# Substitutions in a nanobody against a Xenorhabdus immunity protein

The target is an immunity protein from Xenorhabdus, or possibly one domain of it: MSYIKKMIENESIEDTLMYLSLKKSYQTIDLLYVQYRFEAIAEGILLNTYMKLFQERKLIQNGKKVIKGPNWEEPDFIKINKYNID

The starting nanobody, numbered sequentially along its chain: QVQLQESGGGLVQAGGSLRLSCAASGSSVEEYNMTWYRQAPGKQREWVATMYINGQKVYASSVEGRFTLSRDNAKNTVYLQMNSLKPEDTAVYYCNLVQGPRAYWGQGTQVTVSS

Co-folded model of the target and the binder:
């Protein structure tokens, strides 16, 4: 059991992407969503949200990595340590 | 620069088969999830199937059992084998991959299924 499944199931896609994109490739995140929250894939919501975060400069690319953009906002589940992430 | 080019569309009778190809350049198809979408006139773009980088293949319920993904890494091409075609499969089919902040799309290939 990983906190990632609970995060994907319970948090907004936007907040989840602001956290997970710093740690995992889009390819991996897409695969996790197909496993734990399939409607985000079937309805195209994951891709649309991902692109929107770059358009809004909440995420930016630095070489091969995705990093915090100038408008990145810390998700509440991180602020309150909901999942006990180190 | 990534470029994707779909081919293999055409006019086919219901019950028939077509194989679509998505040839990529500027990136290796095995390094990215490769997705097929389709769009019928006046409708929203619909997810059809994705081949994941780990080899897993996932299909929309409307096509599962009839459509099959495959990949030829030497040709840098992903295929969508479409069997038992129905008029509701009529659409422009697009392949897609996501690299960093960009989603890359092909030009689309028309599939028309007559009753």
């Amino acid at each position: 059991m990983s906190y990632i499944k609970k995060m994907i199931e319970n948090e907004s896609i936007e907040d989840t992407l602001m956290y997970l994109s710093l740690k995992k490739s889009y390819q991996t995140i897409d695969l996790l969503y197909v496993q734990y929250r399939f409607e985000a894939i079937a309805e195209g919501i994951l891709l649309n949200t991902y692109m929107k975060l770059f358009q809004e400069r909440k995420l930016i690319q630095n070489g091969k990595k995705v990093i915090k953009g100038p408008n990145w906002e810390e998700p509440d589940f991180i602020k309150i340590n909901k999942y006990n992430i180190d | 620069q990534v470029q994707l080019q779909e081919s293999g569309g055409g006019l086919v009778q219901a019950g028939g088969s077509l194989r679509l190809s998505c040839a990529a350049s500027g990136s290796s198809v095995e390094e990215y999830n490769m997705t097929w979408y389709r769009q019928a006139p006046g409708k929203q773009r619909e997810w059809v199937a994705t081949m994941y980088i780990n080899g897993q293949k996932v299909y929309a319920s409307s096509v599962e059992g009839r459509f099959t993904l495959s990949r030829d890494n030497a040709k840098n091409t992903v295929y969508l084998q479409m069997n038992s075609l129905k008029p509701e499969d009529t659409a422009v089919y697009y392949c897609n991959l996501v690299q960093g902040p960009r989603a890359y799309w092909g030009q689309g290939t028309q599939v028309t299924v007559s009753s």

All structures and outcomes here are computed predictions, not laboratory measurements.

1. Do Q56N and P101Y make the nanobody a weaker binder? Its Q56 grazes target L31 and Q35, while P101, in CDR3, rests against target F54 and Q61. Yes, it is predicted to be far weaker, so the starting design remains the parent. The variant has no reliable bound structure. Tyrosine may fit poorly where proline sat, but either substitution could be responsible.

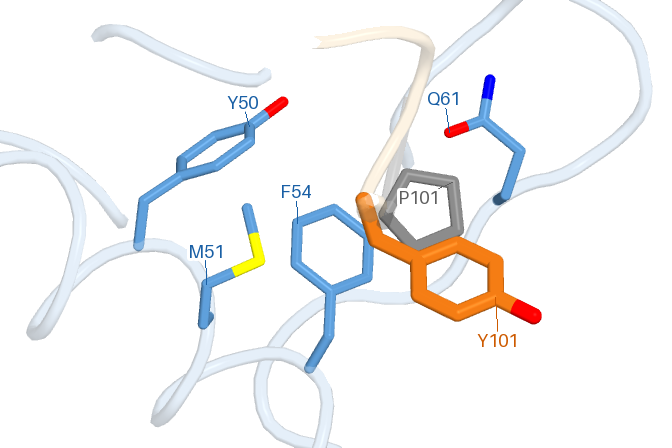
P101Y, with the old side chain gray, the new one orange, and target Y50, M51, F54 and Q61 blue. Here and below, any dashes link polar atoms that lie close in one sampled model; a bond that most other predictions lack is treated as absent in the text.

2. What is the verdict on Y32N, N54T and Q56I? In the parent, Y32 of CDR1 leans on target Q27, while N54 and Q56 of CDR2 skim target L31. The prediction is strongly detrimental. No dependable complex emerges, though losing the aromatic ring against target Q27 is one plausible cause.

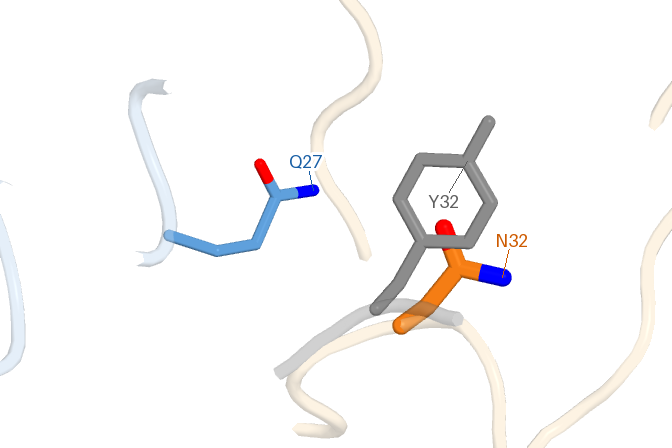
Binder substitution Y32N beside target Q27.

3. Do N33Y and G100A weaken or strengthen binding? Binder N33 hydrogen-bonds to target Q27 and D30, and binder G100 lightly touches target Y50, F54 and Q61. They greatly weaken predicted binding. The variant cannot be placed with confidence, perhaps because tyrosine is too bulky for asparagine's polar niche.

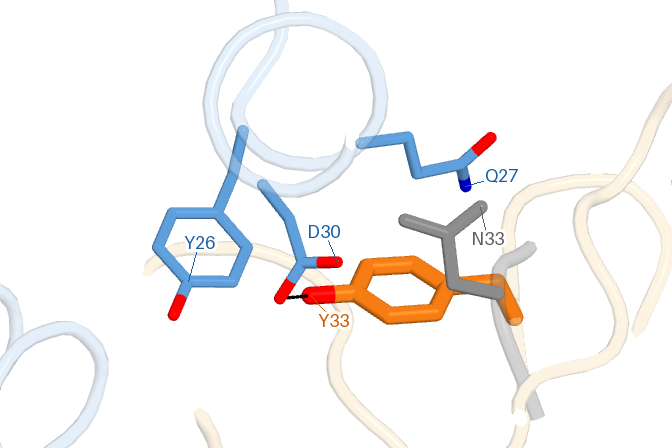
Binder substitution N33Y with target Y26, Q27 and D30.

4. How does predicted affinity change with I53T and G100P? Binder I53 lies against target Q27, while binder G100 hardly reaches target Y50, F54 and Q61. Predicted affinity rises, and this variant becomes the parent. T53 keeps the contact with target Q27, and P100 settles against target Y50, F54 and V66, although binder N33 loses its hydrogen bond to target D30. Proline probably covers this hydrophobic patch and stiffens CDR3, but its effect is not separated from that of I53T.

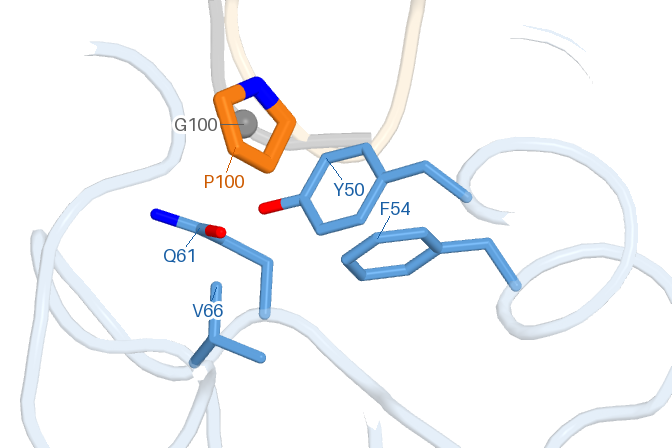
Binder substitution G100P with target Y50, F54, Q61 and V66.

5. What is the binding outcome of E30S, Q56L and Q99L? The parent's E30 and Q99 make no lasting target contact, and its Q56 only brushes target L31. Modelled binding improves, and all three pass into the new parent. The new residues touch no more than the old ones. Elsewhere, binder Y37 gains contact with target L47 and binder P100 with target Q61, while binder T53 eases away from target Q27. Contacts at the substituted positions do not explain the gain.

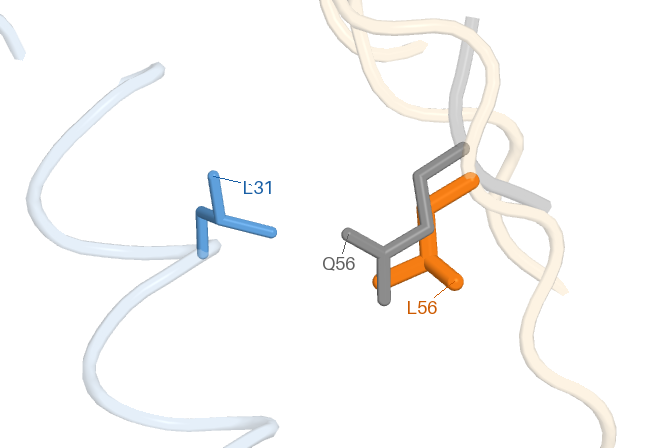
Binder substitution Q56L beside target L31.

6. Do Y52W, P100T and P101E give the target a stronger partner than the parent? Binder Y52 hydrogen-bonds to target D30 and lies along target D30, L31 and V34, while the two prolines cover the patch around target F54. No, the predicted partner is far weaker. Without a trustworthy structure the cause is uncertain, but the substitutions may disturb both contact regions at once.

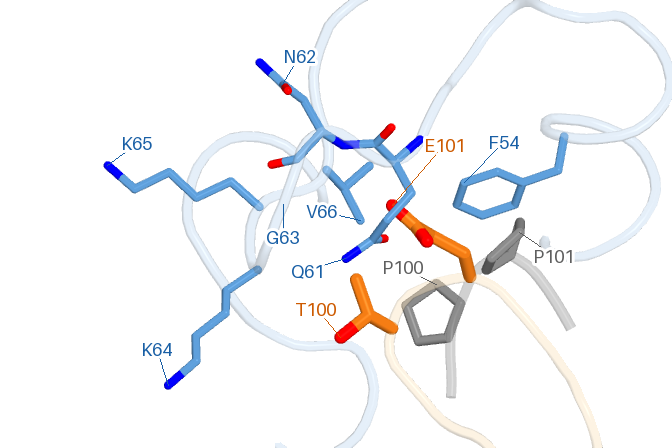
P100T and P101E, overlaid on the parent's pose, with target F54, Q61, N62, G63, K64, K65 and V66.

7. Do Y32T and Y52M make a weaker binder? The parent's Y32 touches target Q27, and its Y52 both contacts and hydrogen-bonds to target D30. Yes, predicted binding is weaker. T32 still meets target Q27, and M52 still lies against target D30, L31 and V34, but without the hydrogen bond. That loss may matter, even though binder N33 regains its own bond to target D30.

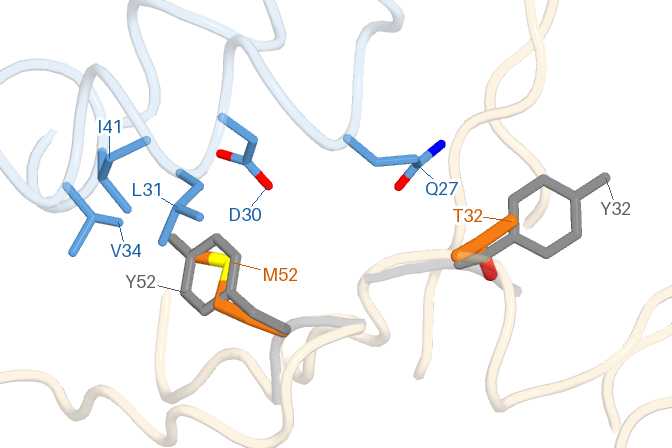
Binder substitutions Y52M and Y32T with target Q27, D30, L31, V34 and I41.

8. What is the verdict on Y32A and Y52F, which replace the same tyrosines facing target Q27 and D30? They are predicted to be detrimental. A32 scarcely reaches target Q27, and F52 keeps the packing but has no hydroxyl to offer target D30. Renewed contacts from binder N33 to target D30 and binder T53 to target Q27 do not compensate. The hydroxyl looks useful, although the loss of the binder's Y32 ring clouds that inference.

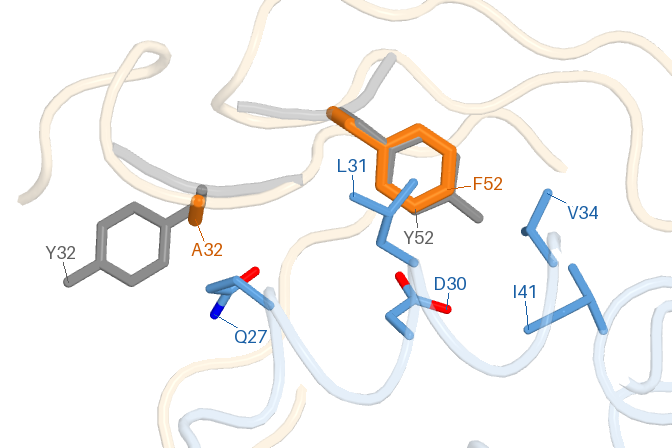
Binder substitutions Y52F and Y32A with target Q27, D30, L31, V34 and I41.

9. Do Y32I and P101L weaken or strengthen binding? Binder Y32 sits against target Q27, and binder P101 against target F54 and Q61. Computed binding weakens sharply, leaving no convincing bound arrangement. Both replacements are hydrophobic, which suggests that shape or backbone restraint matters at one or both sites.

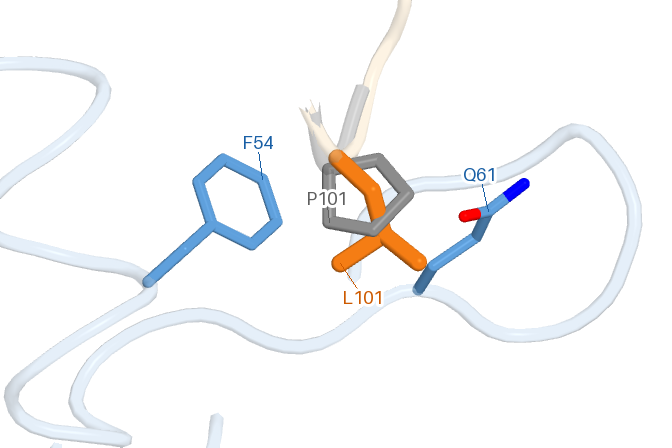
Binder substitution P101L with target F54 and Q61.

10. What happens to predicted affinity with Y52R and V58K? The parent's Y52 spans target D30, L31 and V34, and its V58 also touches target V34. Predicted affinity falls steeply. R52 retains only target L31, forming no salt bridge to target D30. K58 still meets target V34, while binder P100 slips from target Q61. Two positive charges probably suit this partly hydrophobic helix face poorly.

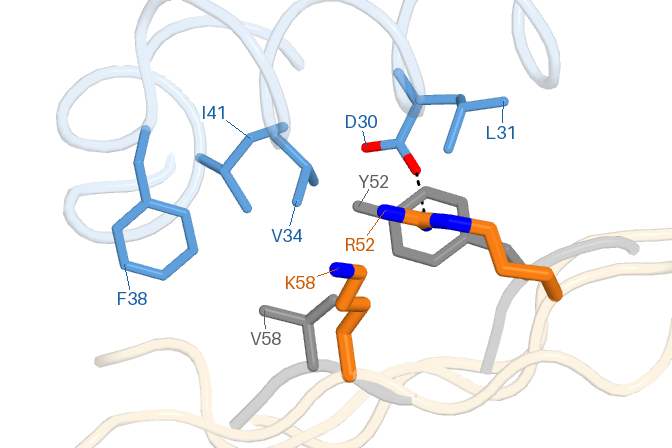
Binder substitutions Y52R and V58K with target D30, L31, V34, F38 and I41.

11. How does binding fare with Y32N and N54L? Binder Y32 rests on target Q27, and binder N54 grazes target L31. Predicted binding is severely impaired. N32 only skims target Q27, and L54 finds no stable contact. Binder N33 also loses its backbone hydrogen bond to target Q27, and binder P100 its packing against target Q61, suggesting that the disturbance spreads beyond the substituted sites.

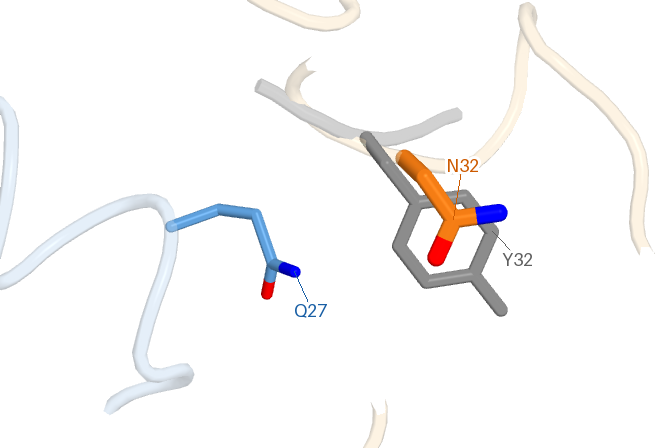
Binder substitution Y32N with target Q27.

12. Do E31D and Y32N give the target a stronger partner? In the parent, E31 brushes target Q27 and Y32 presses against it. No, the variant is predicted to be much weaker. D31 has no steady contact, N32 hardly touches target Q27, and binder N33 again loses its backbone hydrogen bond. The repetition suggests that Y32 helps hold CDR1 in position.

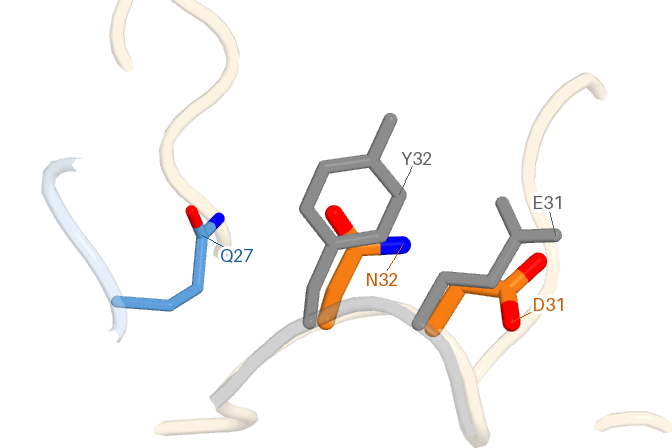
Binder substitutions Y32N and E31D with target Q27.

13. Do T53I, V58I and P100G make a weaker binder? The parent's T53 skims target Q27, its V58 contacts target V34, and its P100 covers target Y50, F54, Q61 and V66. Yes, it is far weaker in the prediction, with no reliable placement on the target. Two of these substitutions undo variant 4, so the result fits a role for the proline, though V58I may also contribute.

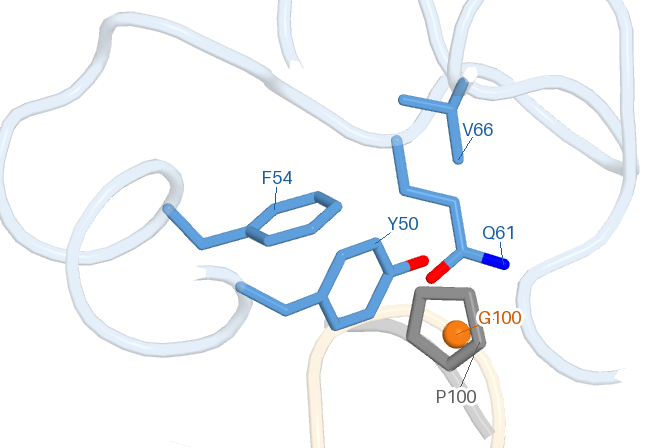
Binder substitution P100G with target Y50, F54, Q61 and V66.

14. What is the verdict on Y32D and P101R? Binder Y32 contacts target Q27, and binder P101 contacts target F54 and Q61. The computed effect is heavily detrimental. The complex is too uncertain to show new contacts, but charged side chains are probably poor stand-ins for these two rings.

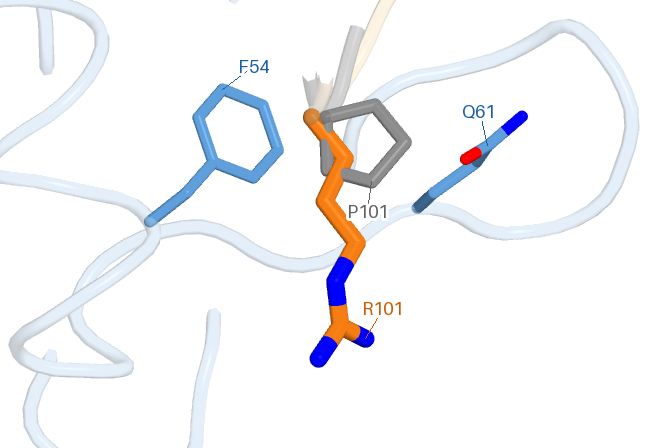
Binder substitution P101R with target F54 and Q61.

15. Do N33Q, L56I and V98T weaken or strengthen binding? Binder N33 and V98 both hydrogen-bond to target Q27, V98 also nestles against target Y26 and Y50, and binder L56 grazes target L31. Predicted binding weakens drastically, and no credible pose remains. Glutamine's extra length may misalign the hydrogen bonds, or threonine's hydroxyl may sit badly against the aromatic rings.

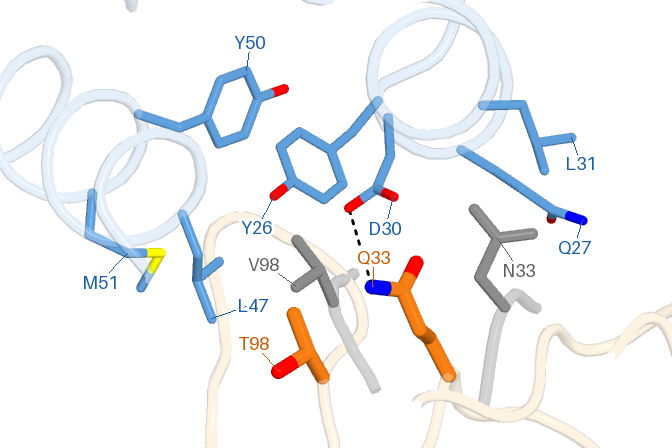
Binder substitutions N33Q and V98T with target Y26, Q27, D30, L31, L47, Y50 and M51.

16. How does predicted affinity respond to S28L and E31D? The parent's S28 has no persistent target contact, and its E31 just reaches target Q27. Predicted affinity holds about steady, and the parent is kept. Both new residues remain peripheral, while binder N33 gains a hydrogen bond to target D30 and binder Y37 loses its packing against target L47. E31D appears tolerated, making Y32N the likelier cause of the drop in variant 12.

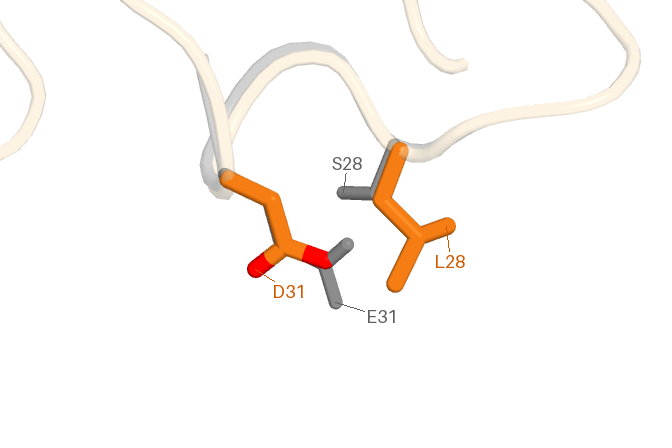
Binder substitutions E31D and S28L, with no target residue close enough to draw.

The best design is variant 5, which carries E30S, I53T, Q56L, Q99L and G100P. Its interface is confidently modelled, and it is predicted to bind far better than the starting nanobody: QVQLQESGGGLVQAGGSLRLSCAASGSSVSEYNMTWYRQAPGKQREWVATMYTNGLKVYASSVEGRFTLSRDNAKNTVYLQMNSLKPEDTAVYYCNLVLPPRAYWGQGTQVTVSS

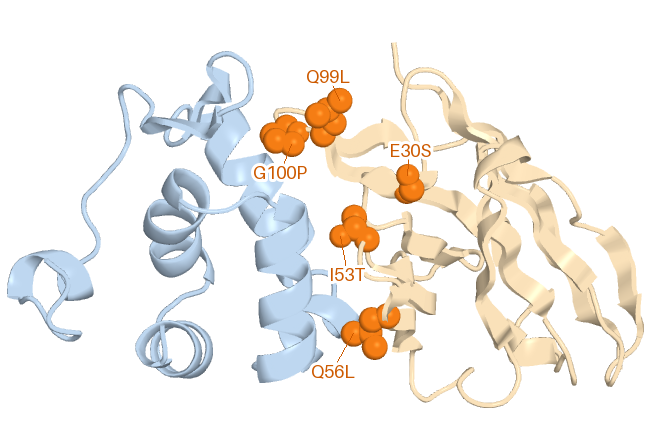
The final complex, with the target pale blue, the binder pale orange and the side chains that differ from the start as orange spheres.

For this target, the predictions favor a compact, hydrophobic CDR3: V98 against target Y26 and Y50, and prolines at binder positions 100 and 101 over the patch around target F54. At target Q27, they favor the ring of binder Y32 alongside hydrogen bonds from binder N33 and the V98 backbone. Tyrosine is preferred at binder position 52, plausibly because it offers both a hydroxyl to target D30 and a ring to target L31 and V34. Hydrophobic and aromatic side chains complete the modelled interface: binder W47 on target F38, I41 and A42, binder V58 on target V34, binder A103 on target M51, and binder Y37 and W105 on target L47.

The predictions argue against replacing binder Y32, N33, Y52 or either CDR3 proline, and against putting charges on the hydrophobic contacts. Because every variant combines substitutions, these preferences are inferences about individual positions. Peripheral binder positions such as 28, 30, 31, 56 and 99 appear to leave more room for change.